# Side-chain swaps in a nanobody against a RelE/StbE family toxin

Our target was a type II toxin-antitoxin system mRNA interferase toxin of the RelE/StbE family, from unclassified Candidatus Rokubacteria.

Target sequence: MPYSIDFTRRALRELAALPKHIQQQISSKIDELAANPLPRGVQQLHGEDKLYRIRIGDYRVIYEIDHNVRVVTIATIGHRRDVYRGR

Starting nanobody, numbered sequentially along the chain: QVQLQESGGGLVQPGGSLRLSCAASGSNFELYTIGWYRQAPGKQREQVATILPFGIAQYADSVKGRFTISRDNAKNTVYLQMNSLKPEDTAVYYCNALWYDDDDNRRGSWGQGTQVTVSS

A model of the two together, with the target as the first chain:
């Protein structure tokens, strides 16, 4: 039974701001998470429960998995060069 | 406030087809998640198909391969093409929209429903 996909408002705005071919590339990979929310190469992020990151070309998609209700929520989408100032 | 109006329901024989339409009022339709749900008498309302922004579509296992959801952002309309209909598909079909308001609150709206009856 596949997972449902949802977006935060932030993720909607971030994806909508990207060029169309990138939107298609990212949305295609997001669609695949419904059948397999933990694909090969996924990285679980430290901190709060159930945050994961996948890389799609030059972009990273951060999402949350709720296994109880079987929902994957896309939280943020960013270019890999968007580096935090955490030094 | 998003308002939804369904149309296209009716009586059809098993094996037949219907196309449901859900017209939505509101700005930013392309960012709405629009879904079709159905409720048969005495049963809980269940998801049938949902179309998300950016072309992501999701289906209940019972309708995969027979139903297709699509959206036309220029017409603020979502369609459910229902092929190979079975008596088990008989239900009132409801359109649902989910969106974020200006304060980032998740909002939802339901249409009034359209009856689909599949009967010999």
């Amino acid at each position: 039974m596949p997972y449902s996909i949802d977006f935060t408002r932030r993720a909607l705005r971030e994806l909508a701001a990207l060029p169309k071919h990138i939107q298609q590339q990212i949305s295609s990979k997001i669609d695949e998470l419904a059948a397999n929310p933990l694909p090969r190469g996924v990285q679980q992020l430290h901190g709060e429960d159930k945050l994961y990151r996948i890389r799609i070309g030059d972009y990273r998609v951060i999402y949350e998995i709720d296994h109880n209700v079987r929902v994957v929520t896309i939280a943020t989408i960013g270019h890999r060069r968007d580096v935090y100032r955490g030094r | 406030q998003v308002q939804l109006q369904e149309s296209g329901g009716g009586l059809v024989q098993p094996g037949g087809s219907l196309r449901l339409s859900c017209a939505a009022s509101g700005s930013n339709f392309e960012l709405y998640t629009i879904g079709w749900y159905r409720q048969a008498p005495g049963k809980q309302r269940e998801q049938v198909a949902t179309i998300l922004p950016f072309g992501i579509a999701q289906y209940a296992d019972s309708v995969k391969g027979r139903f297709t959801i699509s959206r036309d952002n220029a017409k603020n309309t979502v369609y459910l093409q229902m092929n190979s209909l079975k008596p088990e598909d008989t239900a009132v079909y409801y359109c649902n929209a989910l969106w974020y308001d200006d304060d980032d609150n998740r909002r939802g709206s339901w249409g009034q429903g359209t009856q689909v009856t599949v009967s010999s």

Every structure and binding effect here was computed, and none was measured.

## Y100L + D104F

We begin in the nanobody's CDR3, where Y100L + D104F ranked far worse than the starting design. Tyr100 had hydrogen-bonded to the backbone of the target's Phe7 and lain against its Thr8, Arg9 and Leu12, while Asp104 had formed a salt bridge with that arginine. Neither new side chain could supply those polar interactions, and the variant could not be placed reliably.

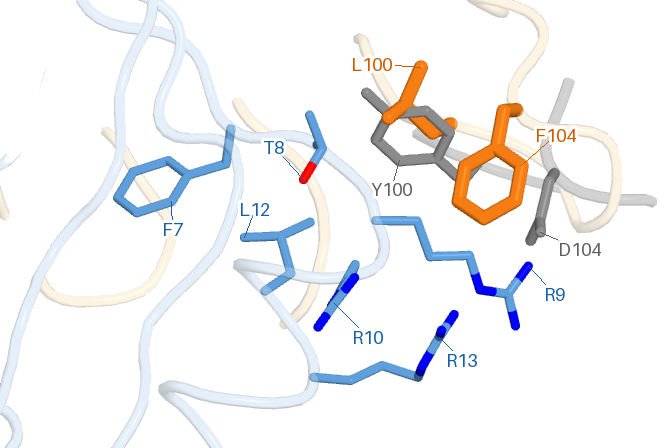
Y100L + D104F overlaid on the earlier pose near target Phe7, Arg9 and Leu12, with old side chains gray, new ones orange and target residues blue. Each close-up shows one of several predicted models, with close polar atoms joined by dashes; the text counts only contacts that most of the models share.

## L31F + I56E

L31F + I56E was a far poorer predicted binder, with no dependable pose. Leu31, in CDR1, had only grazed the target's Leu12, but Ile56, in CDR2, had nestled among the target's Phe7, Ser27, Ile30 and Asp31. A glutamate there would put negative charge beside hydrophobic residues and an aspartate, which made it the likelier culprit.

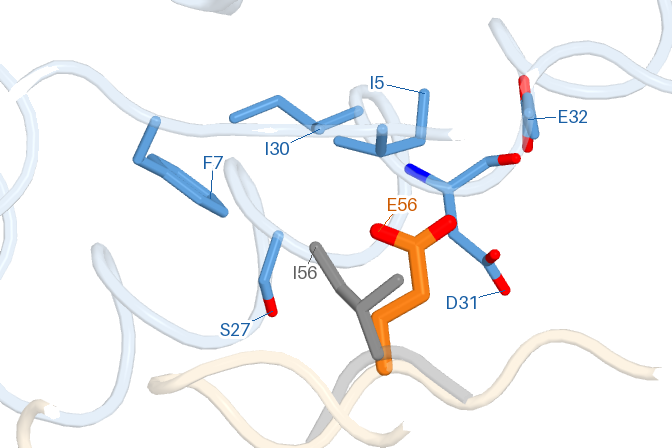
I56E overlaid on the earlier pose, near target Phe7, Ser27, Ile30 and Asp31.

## L31V + I56S

At the same positions, L31V + I56S scored far below the working design, still our starting sequence. Again the pose was uncertain. Serine carries no charge, but it is small and polar, and probably could not replace the hydrophobic surface that Ile56 had offered the target's Phe7 and Ile30.

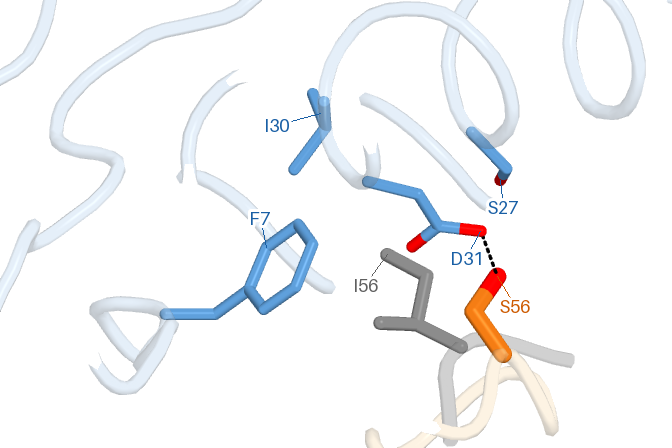
I56S with target Phe7, Ser27, Ile30 and Asp31.

## L31W + L52F

The aromatic pair L31W + L52F ranked far worse. Leu52, in CDR2, had rested against the target's Ile5 and Phe7, hydrophobic residues on a strand. No convincing complex emerged. Either ring might have crowded the interface, but this variant could not tell us which.

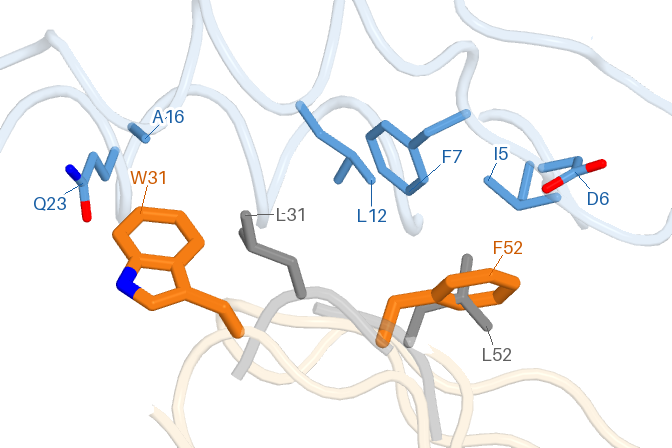
L31W + L52F with target Ile5, Phe7, Leu12 and Ala16.

## L31I + Q58Y

With L31I + Q58Y we had a poorer predicted binder. Gln58, in CDR2, had touched the target's Ser4 and Ile5. Tyr58 met Ile5 and Phe7 instead and hydrogen-bonded to the Ile5 backbone, while Ile31 made no lasting contact.

But the pose shifted. The nanobody's Gln47 reached the target's Ser4 and Ile5, and Leu52 traded Ile5 for Leu12. Pro53 lost its contact with the target's Leu12, and Phe54 its backbone hydrogen bond to the target's Ser27. The gains apparently did not pay for the rearrangement.

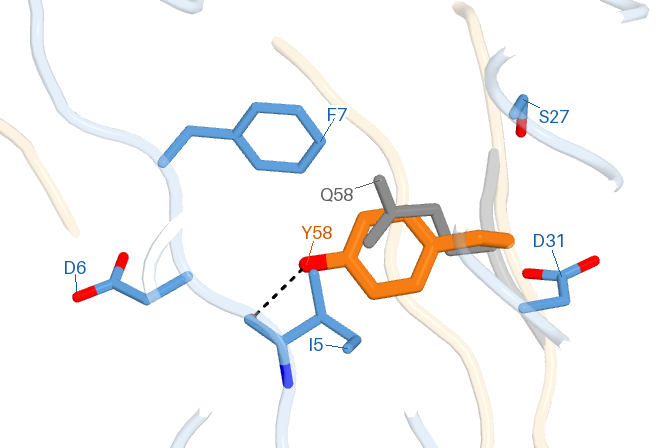
Q58Y near target Ile5, Asp6 and Phe7, with the old binder overlaid on the new pose.

## L31N + D102R

Next came L31N + D102R, which scored far below the working design and had no trustworthy pose. Leu31 and Asp102 had only brushed the target's Leu12 and Arg9, respectively, so lost contacts hardly explained it. Repulsion between the new CDR3 arginine and the target's Arg9 was one possibility.

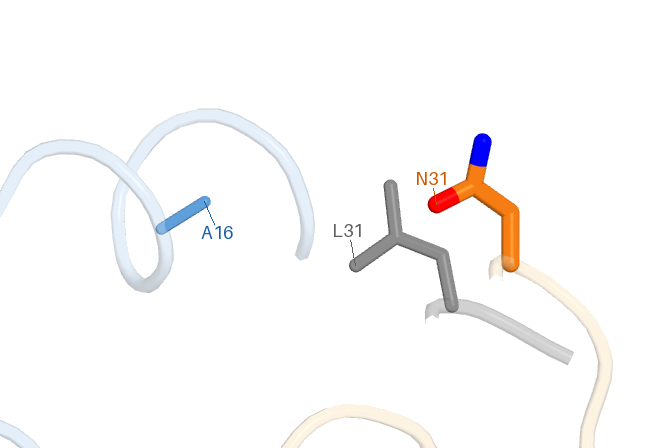
L31N with target Ala16.

## A57T + R106K

A57T + R106K ranked better and became the working design. In CDR2, Thr57 just reached the target's Asp31, as alanine had. In CDR3, Lys106 kept the salt bridge that arginine had made with the target's Asp6. Either positive side chain could evidently serve, but these unchanged contacts did not explain the gain.

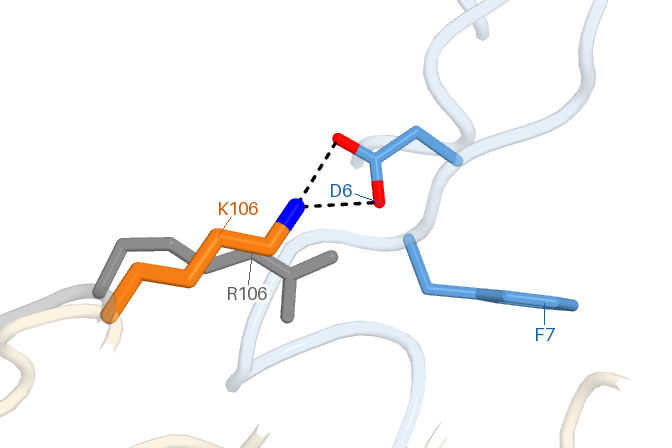
R106K with target Asp6 and Phe7.

## F54Y + Y100F

On that background, F54Y + Y100F was a far poorer predicted binder and could not be placed with confidence. Phe54, in CDR2, had lain against Leu15, Ala16 and Gln23 on the target's helices. The swaps added a hydroxyl at that largely nonpolar spot and removed the one on Tyr100, the residue that had bonded to the target's Phe7 backbone. Either could have mattered.

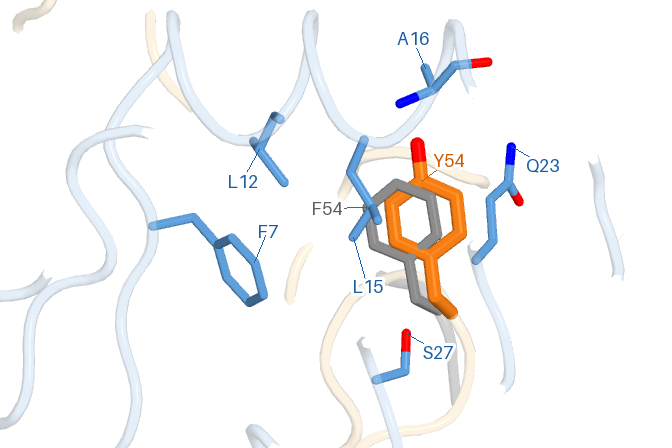
F54Y with target Leu15, Ala16, Gln23 and Ser27.

## G55N + Q58E

The CDR2 pair G55N + Q58E scored above the working design, and both swaps were carried forward. Gln58 had by then been touching only the target's Ser4. Glu58 kept that contact and added a hydrogen bond to the Ile5 backbone, a natural partner for a carboxylate, although Phe54 lost its backbone bond to the target's Ser27.

Position 55 had no persistent contact before or after. The new bond may have helped, but Tyr58 had also bonded to that backbone in a variant that ranked worse, so such a bond was no guarantee.

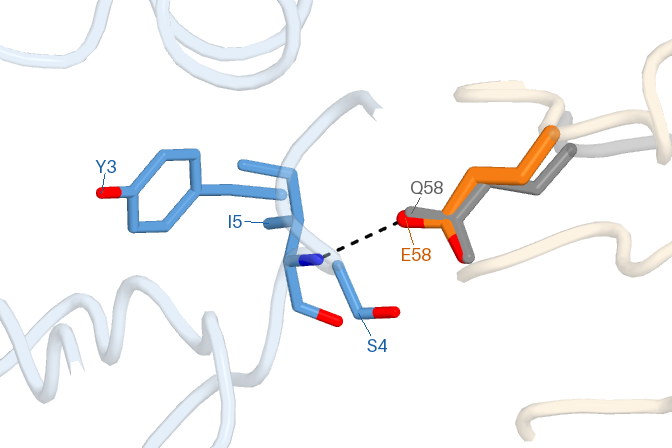
Q58E with target Tyr3, Ser4 and Ile5.

## L52G + K106T

L52G + K106T ranked far worse. Glycine gave up the contacts of Leu52 with the target's Ile5 and Phe7, and threonine gave up the salt bridge to its Asp6. The nanobody adopted a different pose, with Gly52 skimming the target's Glu48 and Thr106 finding no regular partner. Losing both holds on the strand probably unseated it.

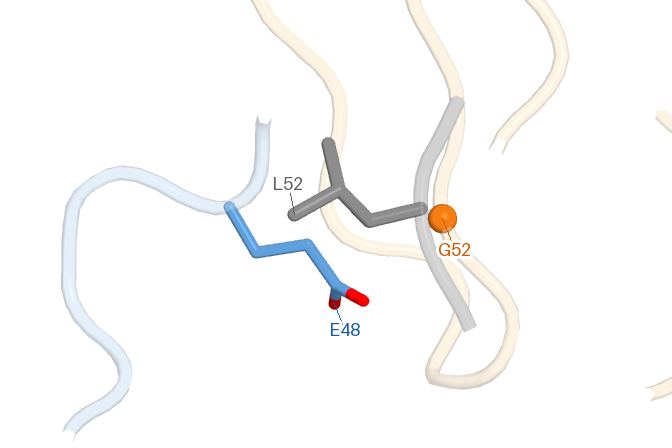
L52G near target Glu48, with the old binder overlaid on the new pose.

## N28G + D104G

N28G + D104G gave a better predicted binder, which became the working design. Position 28, in CDR1, made no sustained contact either way. Asp104 had been forming salt bridges with the target's Arg9 and Arg13, whereas Gly104 only grazed Arg9.

So the contacts did not account for the gain. Exposed salt bridges often contribute little, and glycine may have eased either loop's conformation, but that was conjecture.

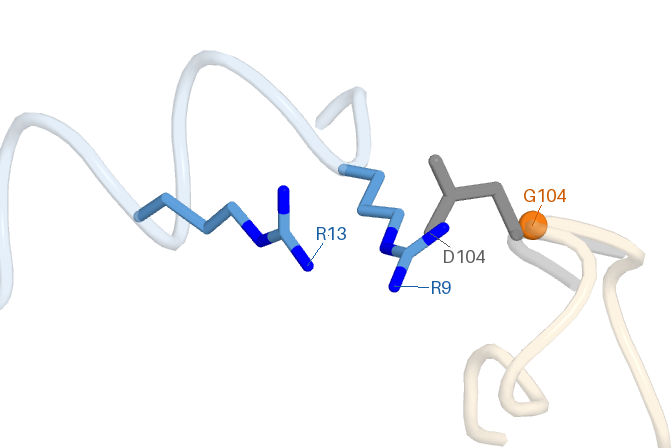
D104G with target Arg9 and Arg13.

## Y100F + G104R

Back in CDR3, Y100F + G104R scored below the working design. Phe100 kept the ring contacts with the target's Thr8, Arg9 and Leu12 but lost the hydrogen bond to its Phe7 backbone. Arg104 pressed against the target's Arg9, bringing like charges together. Both were plausible costs. Notice also that Phe100 allowed a defined pose here, which cast suspicion on Tyr54 in the earlier pairing.

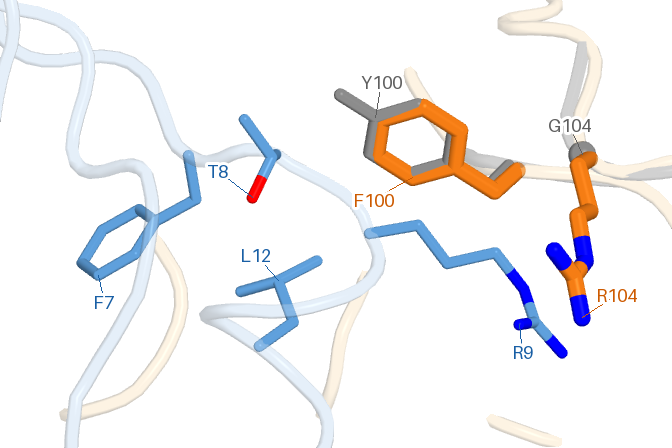
Y100F + G104R with target Phe7, Thr8, Arg9 and Leu12.

## L31M + D103Y

L31M + D103Y ranked about level with the working design and was not kept. Leu31 had lightly touched the target's Leu12 and Ala16, and flexible Met31 settled more fully against Leu12. In CDR3, Tyr103 brushed the target's Arg9 just as aspartate had. The closer contact brought no net predicted benefit.

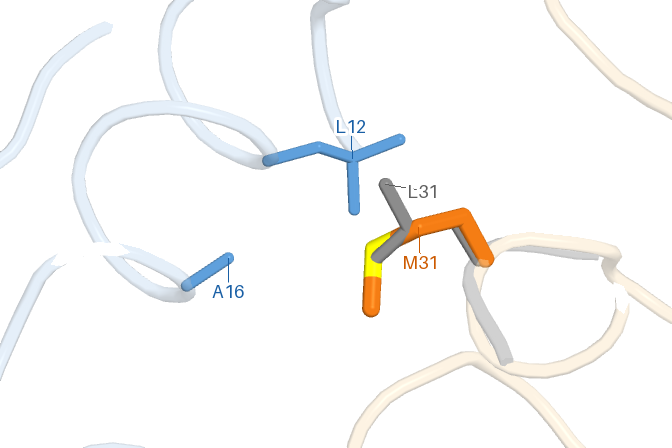
L31M with target Leu12 and Ala16.

## L52I + D103Q

The variant L52I + D103Q was a poorer predicted binder. Ile52 held the target's Ile5 but lost Phe7, and the nanobody's Ile56 picked up a contact with Ile5. Gln103 remained at the fringe of the target's Arg9. Isoleucine branches closer to the backbone than leucine does, so it may have fitted the strand less comfortably.

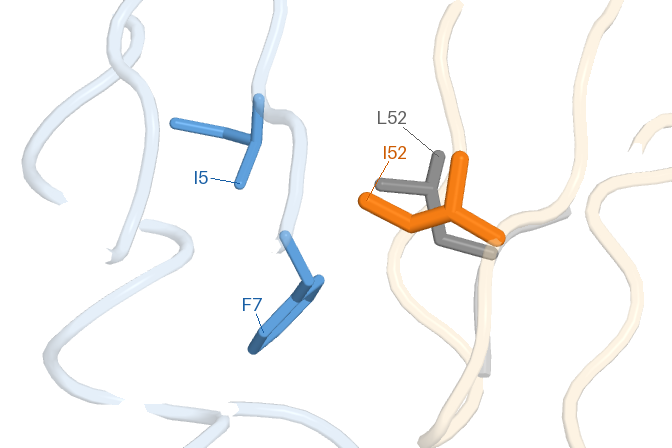
L52I with target Ile5 and Phe7.

## P53W + F54Y

P53W + F54Y scored far below the working design, without a credible pose. Pro53 had sat against the target's Leu12, next to where Phe54 met its Leu15, Ala16 and Gln23. Tryptophan would add much bulk and remove proline's restraint on the loop, and the tyrosine hydroxyl was again a possible liability.

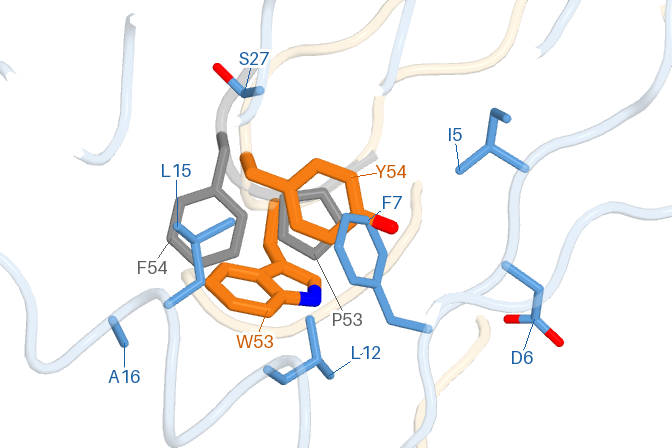
P53W + F54Y overlaid on the earlier pose, near target Leu12, Leu15 and Ala16.

## F54Y + Y100R

F54Y + Y100R ranked far worse, and no reliable pose was found. Arg100 replaced an aromatic ring with a positive charge where Tyr100 had contacted the target's Arg9. Tyr54 had now appeared in three variants with uncertain poses, suggesting that the helical surface disfavored its hydroxyl, although it was never tested alone.

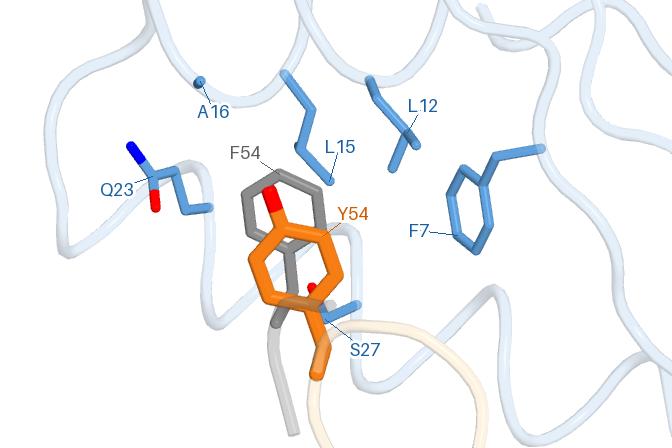
F54Y with target Leu15, Ala16, Gln23 and Ser27.

## I56V + D103G

With I56V + D103G, the nanobody was a far poorer predicted binder and lacked a well-defined pose. Valine is only one carbon smaller than isoleucine, yet it may have underfilled the space among the target's Phe7, Ser27, Ile30 and Asp31. Asp103 had scarcely reached the target's Arg9, but glycine there could also have loosened CDR3.

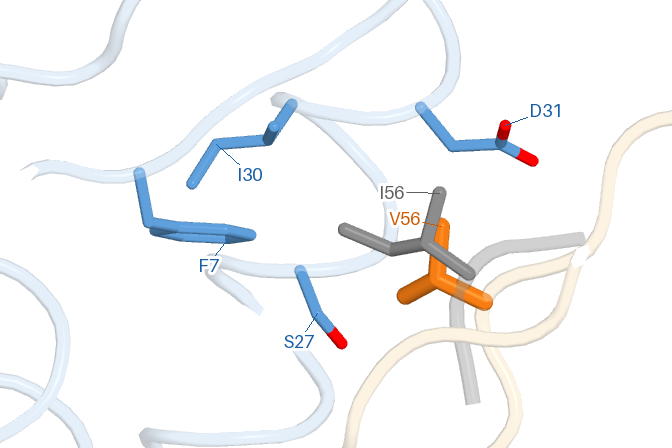
I56V overlaid on the earlier pose, near target Phe7, Ser27, Ile30 and Asp31.

## L52I + Y100W

L52I + Y100W scored below the working design. This time Ile52 contacted both Ile5 and Phe7 on the target, as leucine had. Trp100 stayed against the target's Thr8 and Arg9 but lost Leu12 and the hydrogen bond to the Phe7 backbone. Those were the visible losses, though a subtler cost from Ile52 remained possible.

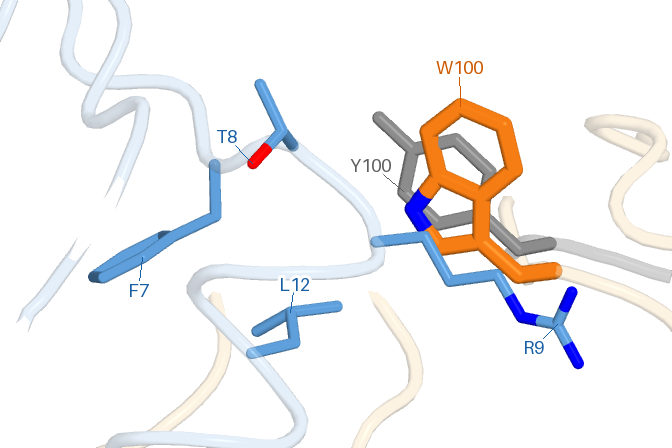
Y100W with target Phe7, Thr8, Arg9 and Leu12.

## What the predictions favored

The best design carried N28G + G55N + A57T + Q58E + D104G + R106K. It ranked far better than the start, and its interface was predicted with confidence.

Final sequence: QVQLQESGGGLVQPGGSLRLSCAASGSGFELYTIGWYRQAPGKQREQVATILPFNITEYADSVKGRFTISRDNAKNTVYLQMNSLKPEDTAVYYCNALWYDDDGNKRGSWGQGTQVTVSS

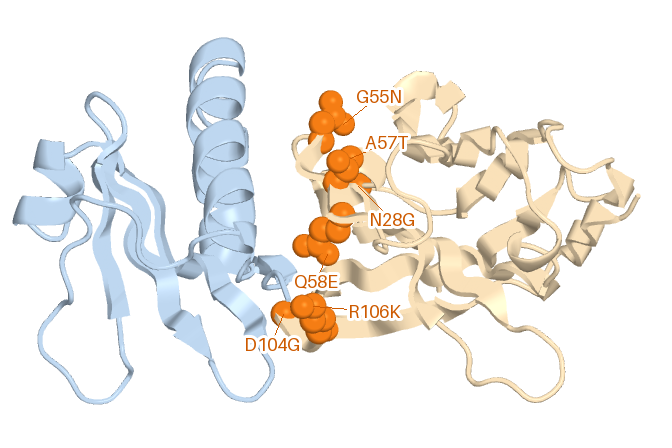
The whole final complex, with the target pale blue, the nanobody pale orange and side chains that differ from the start as orange spheres.

So what did this target want? The predictions favored a closely fitted hydrophobic CDR2: Leu52 against the target's Ile5 and Phe7, Pro53 against its Leu12, Phe54 against its Leu15, Ala16 and Gln23, and Ile56 among its Phe7, Ser27, Ile30 and Asp31. In CDR3 they favored Tyr100, combining a ring against the target's Thr8, Arg9 and Leu12 with a hydrogen bond to its Phe7 backbone. Along the target's strand, they favored Glu58 bonding to the Ile5 backbone and a positive side chain at position 106 paired with Asp6. The salt bridges from position 104 appeared dispensable.

Because swaps always came in pairs, the cautions were inferences too. The predictions argued against smaller or polar side chains at position 56, a hydroxyl at 54, added bulk at 52 or 53, and arginines near the target's Arg9. Every variant that altered position 52, 53, 54, 56 or 100 ranked worse, even with similar chemistry, so the predictions favored keeping that core intact and making changes around it.